Side-chain substitutions in a nanobody directed at acetolactate synthase

A tyrosine on a helix, lying near a leucine- and valine-rich strand and an extended loop, marks the site studied here on a Rhodobacterales protein annotated as acetolactate synthase. All structures are computed, and each reported effect rests on a model's assessment of the interface rather than on measurement.

Target sequence (possibly one domain): MRGWGCAFAVLSLVSTHVVAEASLPVPSGQPIYLDNVLLDENPGELWLRFRFVAPNIGQTVGRVGYDVSAVDMDHLCKTLAVPYVAQRELMPARVVISLSDTAVAFGESAPGVTQFFEAYRLENADCIWEEF

Starting nanobody: QVQLVESGGGLVQPGGSLRLSCAASGSISDFLVVGWYRQAPGEQRESVASMYFVGITNYADSVKGRFTISRDNAKNTVALQMNSLKPEDTAVYYCHAKVLGSSGTEDYWGQGTQVTVSS

Predicted complex (target, then binder):
């Protein structure tokens, strides 16, 4: 009698999160996608964080650098964050716009990921850049 | 929890038109982004059209000028008007919403509606 070989096929249930979104229009024309929005409550103050993926940012030749990306972040603050705050009747102490070249969970270490940030105070429906 | 239900798919000849509709269980005025994606057999799902809560719209280059996204906050619906349809537009079309949840944003998807463009 020849033995029965049962090969267990391990079915890997891979949840694909590959979604080709249409990018947000920004002044540089680089692709930018909204990843996450957070209401970050600290004692005595509320920070509103808009987190984006911008796959082409970087500090090397051929990448979109900080100076170009800062103009894009100002634009995103004015066109998304200001209306969001008004619609939701929020009073954030700060708005943070961040870009990363790949998605990164907030508060996690991400070595090798390029990230650019700008912090703003909202005044008179405008984004006032704040030093860190 | 948000539920999204698509309708309006079907079979249409090249050059024809269809209007897709997506009914939402939550208030779409509270959604950060609403939009339409499509997936053809053997392809990855791709964005077709999206609308941010402030009315900013974006379209895939392949549909720009032919497709129009719209929403009706009172009816709690999102629509995709598809004109000048081509065989290449044949796909399952999904409604999508990005919504602020308790620990950040979450993505919700409808079950999809088939659009077939064939003579």
């Amino acid at each position: 009698m020849r033995g029965w070989g049962c090969a267990f096929a391990v079915l890997s249930l891979v949840s694909t999160h590959v979604v080709a979104e249409a990018s947000l229009p920004v002044p540089s024309g680089q692709p930018i996608y909204l990843d996450n929005v957070l209401l970050d409550e600290n004692p005595g103050e509320l920070w509103l964080r808009f987190r984006f993926v911008a796959p082409n940012i970087g500090q090397t030749v051929g990448r979109v650098g900080y100076d170009v990306s800062a103009v894009d972040m100002d634009h995103l603050c004015k066109t998304l964050a200001v209306p969001y705050v008004a619609q939701r009747e929020l009073m954030p102490a700060r708005v943070v716009i961040s870009l990363s070249d790949t998605a990164v969970a907030f508060g996690e270490s991400a070595p090798g990921v390029t990230q650019f940030f700008e912090a703003y105070r909202l005044e008179n429906a405008d984004c006032i850049w704040e030093e860190f | 929890q948000v539920q999204l239900v698509e309708s309006g798919g079907g079979l249409v000849q090249p050059g024809g038109s269809l209007r897709l509709s997506c009914a939402a269980s939550g208030s779409i005025s509270d959604f950060l982004v609403v939009g339409w994606y499509r997936q053809a057999p053997g392809e990855q799902r791709e964005s077709v059209a999206s609308m941010y809560f402030v009315g900013i719209t974006n379209y895939a280059d392949s549909v720009k000028g032919r497709f129009t996204i719209s929403r009706d906050n009172a009816k709690n619906t999102v629509a995709l008007q598809m004109n000048s349809l081509k065989p290449e537009d044949t796909a399952v079309y999904y409604c999508h919403a990005k919504v602020l949840g308790s620990s950040g944003t979450e993505d919700y998807w409808g079950q999809g509606t088939q659009v077939t463009v064939s003579s």

Numbering is sequential along each chain, not an antibody scheme. Every substitution is in the nanobody, and each design is made from and compared with the best design so far.

Design 1. With Leu32Phe in CDR1 and Thr105Ala in CDR3, predicted binding is weaker. Leu32 originally packs against target Val37 and Tyr84, while Thr105 hydrogen-bonds to target Asp35 and Asn36. The variant cannot be placed reliably, so crowding by the ring and loss of the hydroxyl are both only possible causes.

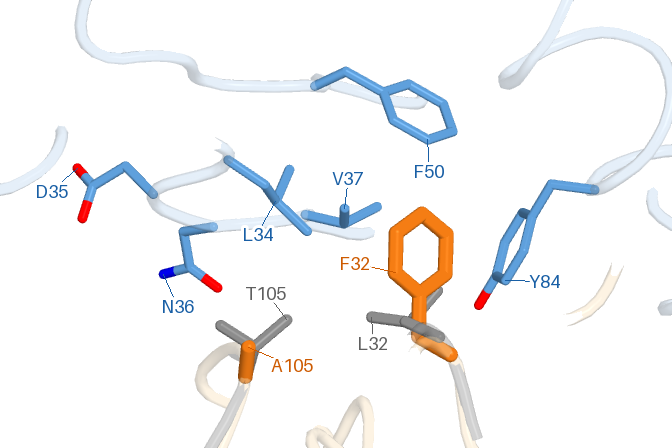
Leu32Phe and Thr105Ala near target Asn36, Val37 and Tyr84, with old side chains gray, new ones orange and target residues blue. These views use one predicted model apiece and draw its polar contacts as dashes; the text goes by what most predictions agree on, which may be fewer bonds.

Design 2. Asp30Tyr in CDR1 and Thr105Val leave predicted binding essentially unchanged. Tyr30 trades a salt bridge with target Arg88 for packing on Gln87 and Arg88. Val105 loses the hydroxyl's hydrogen bonds but keeps its backbone bond to target Asn36, suggesting that threonine's shape accounts for much of its role. The starting design is retained.

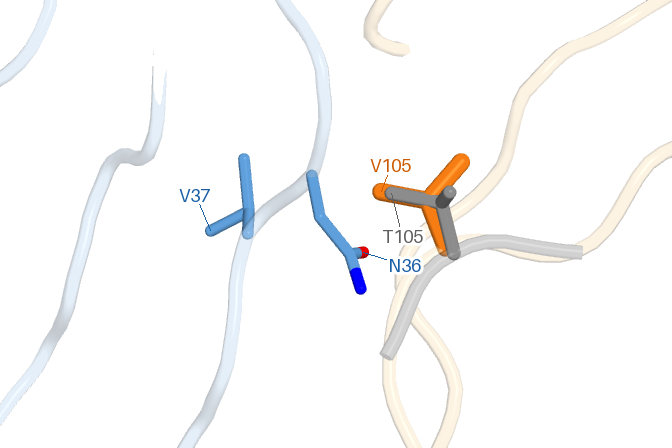
Thr105Val beside target Asn36 and Val37, with the old nanobody laid onto the new pose.

Design 3. Leu100Pro in CDR3 is expected to help. Leucine packs on target Val37, Leu39 and Tyr84, whereas proline only grazes Tyr84 and Arg88, so the local contacts do not explain the gain. Proline may stiffen the loop, and CDR1 gains contacts with target Leu34 and Arg88. The substitution is carried forward.

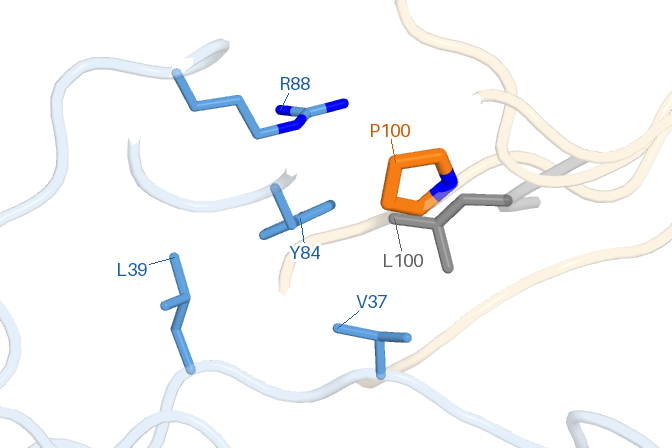
Leu100Pro with target Val37, Leu39, Tyr84 and Arg88.

Design 4. For Thr105Trp, the predicted effect is strongly negative. Threonine packs against and hydrogen-bonds to target Asn36, but the tryptophan variant has no dependable pose. An indole is probably too bulky to lie so close to the strand.

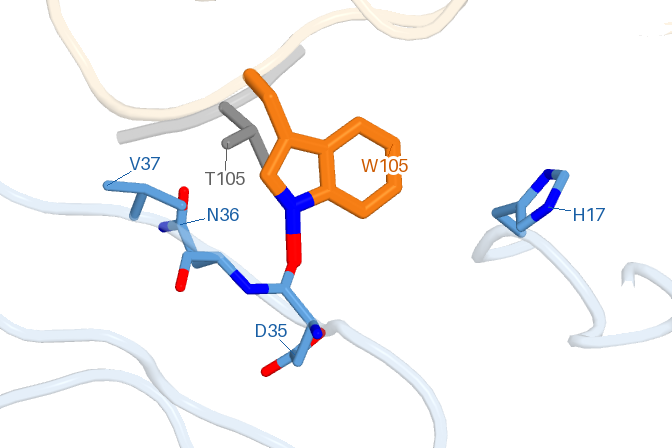
Thr105Trp near target Asp35, Asn36 and Val37.

Design 5. The nanobody with Ser29Gly in CDR1 and Asn58Ser in CDR2 is predicted to bind better. Position 29 keeps its backbone hydrogen bond to target Gln87, and position 58 still meets target Ala22 and Ser23. Pro100 settles against target Arg88, while Tyr52 loses a hydrogen bond. These modest changes offer no clear explanation, and both substitutions are kept.

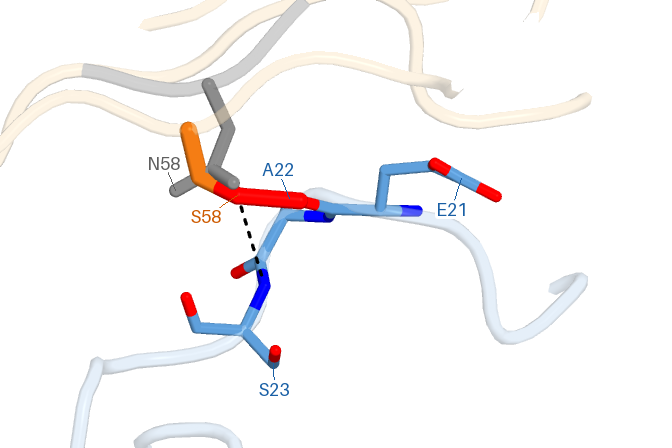
Asn58Ser beside target Glu21, Ala22 and Ser23.

Design 6. With Ser50Gln in CDR2, predicted binding is stronger. Serine makes no lasting contact, while the longer glutamine just reaches target Ala22. Lys98 gains packing on target Leu34, although Val54 and Ser58 each lose a contact, so the benefit may be indirect. Gln50 joins the best design so far.

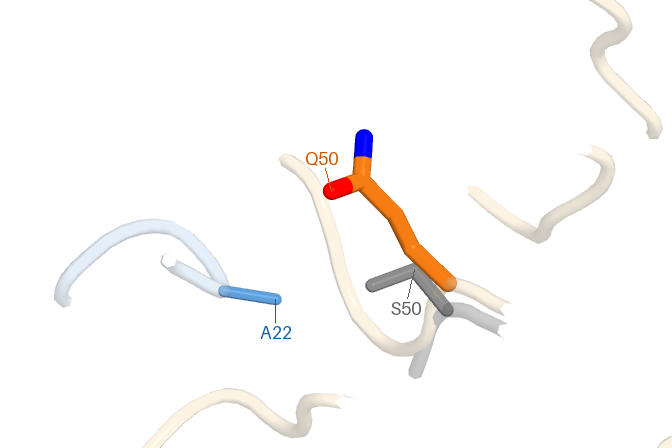
Ser50Gln next to target Ala22.

Design 7. Gly29Ser and Pro100Leu, both reversions, are expected to hurt. Ser29 keeps the backbone bond to target Gln87, and Leu100 leaves target Arg88 to regain Val37, Leu39 and Tyr84. Restoring that packing is evidently not enough here, though the two effects cannot be separated.

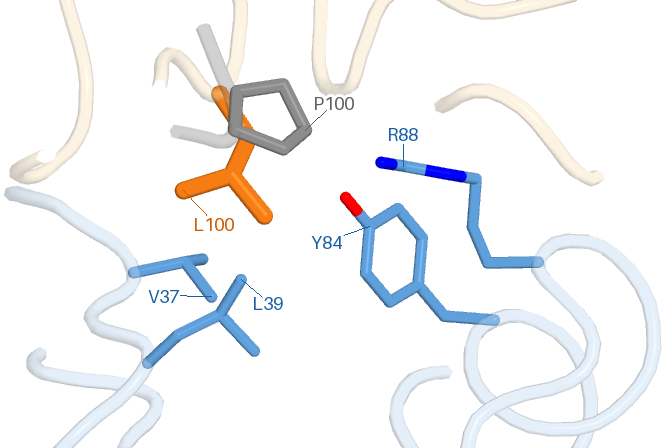
Pro100Leu with target Val37, Leu39, Tyr84 and Arg88.

Design 8. Asp30Gln and Pro100Tyr have a negative predicted effect. Gln30 makes a backbone hydrogen bond to target Arg88, which aspartate only brushes at this stage, and Tyr100 reaches target Val37 and Leu39. Thr105, however, exchanges its bonds to target Asn36 for one to Val37, so the large ring may displace CDR3.

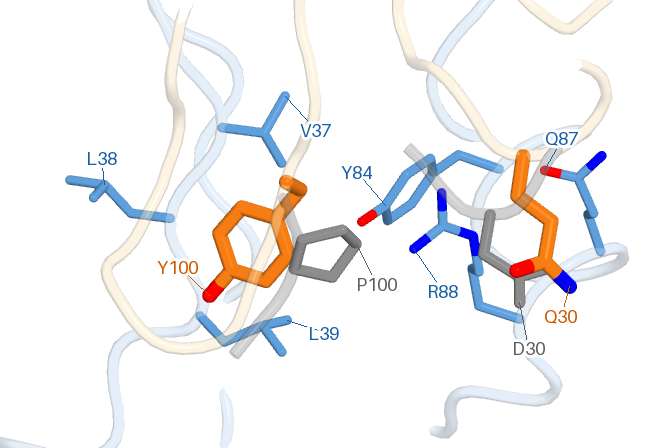
Pro100Tyr and Asp30Gln near target Val37, Leu39, Gln87 and Arg88.

Design 9. Leu32Pro with Ser58Gly is predicted to bind worse. Pro32 retains target Val37 but no longer reaches Tyr84, and Gly58 gives up most of the packing on target Ala22 and Ser23. Either loss of side-chain surface could be responsible.

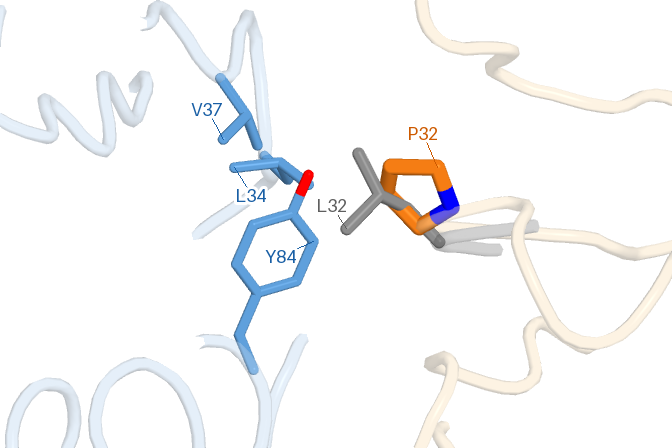
Leu32Pro with target Leu34, Val37 and Tyr84.

Design 10. With Gln50His and Thr57Leu in CDR2, predicted binding is much weaker. His50 loses glutamine's light contact with target Ala22, and position 57 has no steady contact as either residue. Lys98 and Thr105 lose packing on the target strand, but the contacts hardly account for so large a drop.

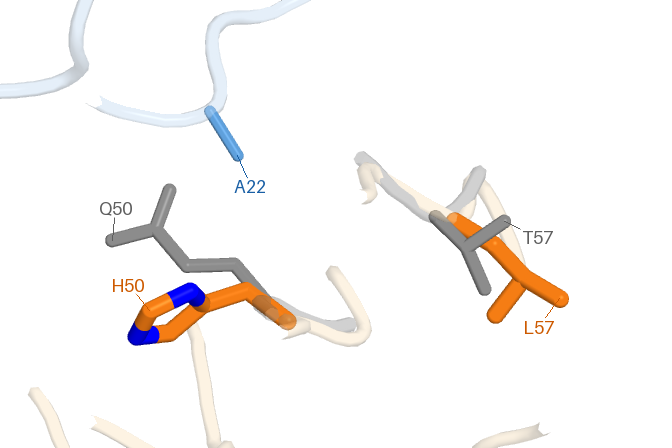
Gln50His and Thr57Leu, shown with target Ala22.

Design 11. Tyr52Phe in CDR2 and Lys98Ile in CDR3 are expected to hurt. The pose shifts, and Phe52 keeps target Leu24 and Leu34 while exchanging Leu80 for Ala20 and Ala22. Ile98 loses lysine's packing on target Leu34 and its bond to the Asp35 backbone, merely skimming Val18. Its β-branched shape may fit poorly, though the missing tyrosine hydroxyl could also matter.

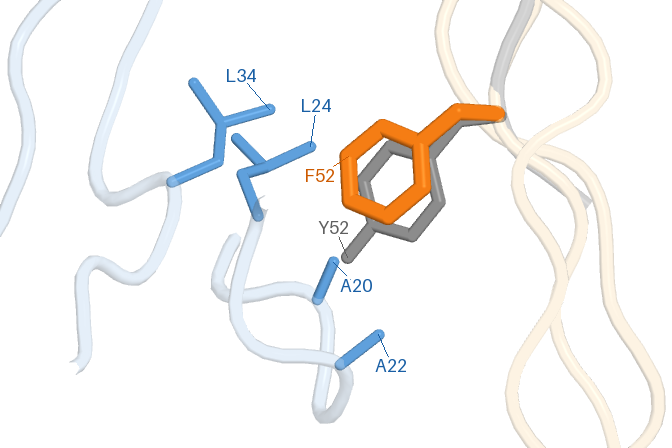
Tyr52Phe among target Ala20, Ala22, Leu24 and Leu34, with the old nanobody laid onto the new pose.

Design 12. For Lys98Leu and Pro100Leu, the predicted effect is positive. Leu98 gives up the bond to target Asp35 but keeps Leu34, and Leu100 again covers target Val37, Leu39 and Tyr84. The pose shifts, with Gln50 and Tyr52 now hydrogen-bonding to the target backbone and Asp107 engaging the target loop. Since Leu100 is also part of the weaker design 7, its value seems to depend on context, perhaps on an uncharged neighbor at 98. Both leucines are carried forward.

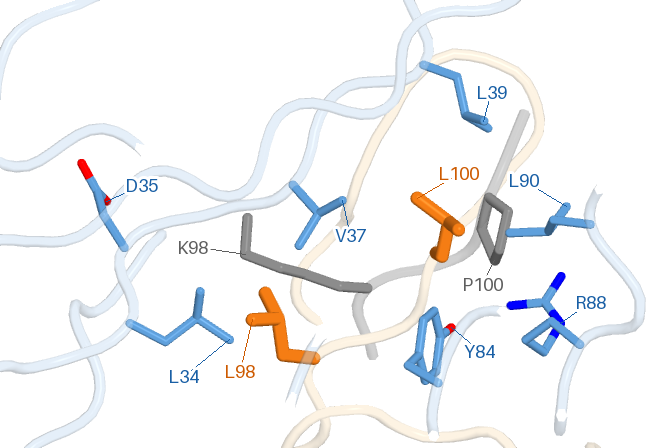
Pro100Leu and Lys98Leu with target Leu34, Asp35, Val37, Leu39 and Tyr84.

Design 13. The combination of Gln50Tyr and Tyr52Met is predicted to bind far worse. Tyr50 keeps target Ala20 and Ala22 but loses Glu21. Met52 still packs on target leucines, yet cannot reproduce tyrosine's bonds to the backbone of Ala22 and Leu34. Asp107 and Trp109 also lose contacts with the target loop, suggesting that the disturbance spreads.

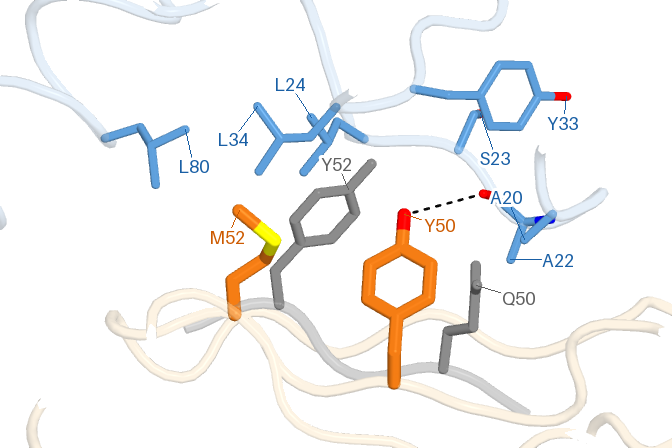
Tyr52Met and Gln50Tyr near target Ala20, Ala22, Leu24, Leu34 and Leu80.

Design 14. Tyr52Val, with Asp107Asn in CDR3, is expected to hurt greatly. Of tyrosine's partners, the short valine reaches only target Leu24. Asp107 packs on target Thr16 and His17 and hydrogen-bonds to His17 and the Val18 backbone, whereas Asn107 holds none of these. Lost ring surface and lost charge are both plausible causes.

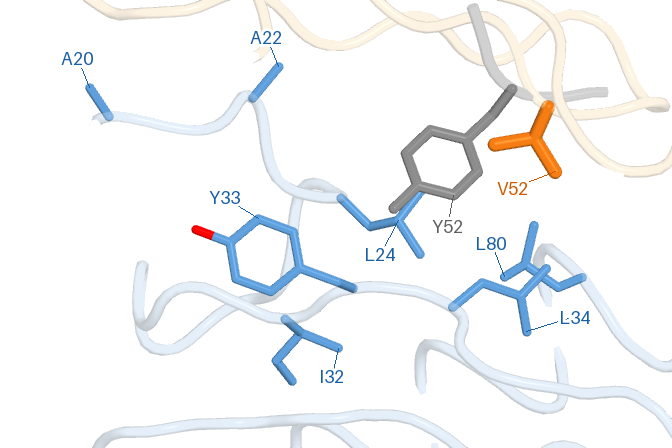
Tyr52Val with target Ala20, Ala22, Leu24 and Leu34.

Design 15. With Leu100Asn and Asp107Tyr, predicted binding is far weaker. Asn100 replaces hydrophobic packing with a hydrogen bond to target Tyr84, and Tyr107 leaves the target loop for the Asp35 backbone as the pose shifts. The new bonds apparently do not compensate for the lost contacts.

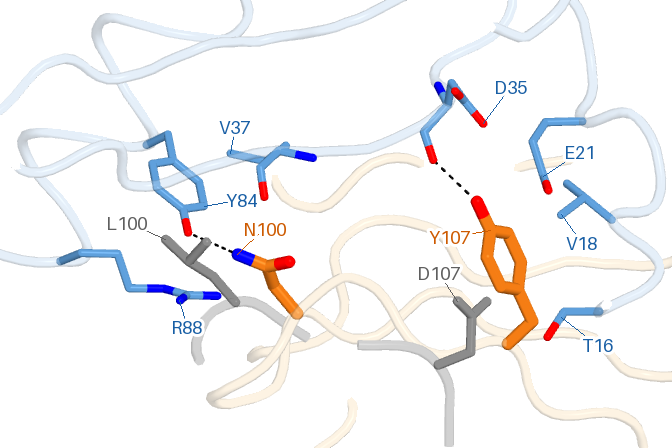
Leu100Asn and Asp107Tyr near target Thr16, Val18, Asp35, Val37 and Tyr84.

Design 16. Phe53Met in CDR2 has a large negative predicted effect. Phenylalanine lies against Pro83, Tyr84 and Gln87 on the target helix, while the methionine variant yields no trustworthy placement. Hydrophobicity alone seems insufficient, and the flat, rigid ring probably matters.

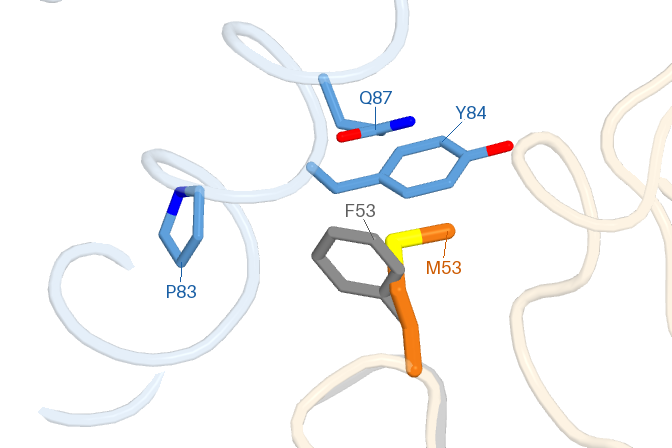
Phe53Met beside target Pro83, Tyr84 and Gln87, with the variant laid onto the earlier design's pose.

The best overall is design 12, which differs from the start by Ser29Gly, Ser50Gln, Asn58Ser and Lys98Leu. Its interface is modelled with confidence, and it is predicted to bind far better than the starting nanobody.

Final nanobody: QVQLVESGGGLVQPGGSLRLSCAASGSIGDFLVVGWYRQAPGEQRESVAQMYFVGITSYADSVKGRFTISRDNAKNTVALQMNSLKPEDTAVYYCHALVLGSSGTEDYWGQGTQVTVSS

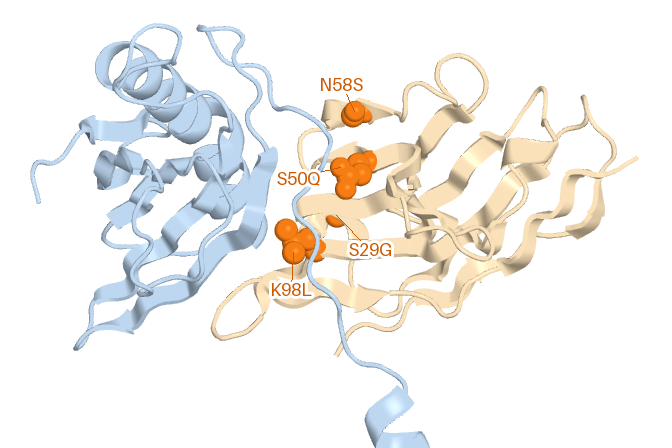
The final complex, with the target pale blue, the nanobody pale orange and side chains that differ from the start as orange spheres.

Against this target, the predictions favor a hydrophobic center bordered by hydrogen bonds, many of them to the target backbone. In the nanobody, the center is an aromatic ring at 53 against the helix and leucines at 32, 98 and 100, which together cover target Leu34, Val37, Leu39 and Tyr84. Tyr52 supplies both packing and hydrogen bonds between loop and strand. Around the edge, the favored residues are glutamine at 50 for the target backbone at Glu21 and Ala22, aspartate at 107 for His17 and Val18, and a compact β-branched residue at 105 along the strand. Gly29 and Ser58 are favored as a pair.

The clearest changes to avoid are tryptophan at 105 and methionine at 53. The predictions also disfavor replacing Leu32, Tyr52 or Asp107, and placing a ring at 50 or a polar side chain at 100, although that evidence comes only from paired substitutions.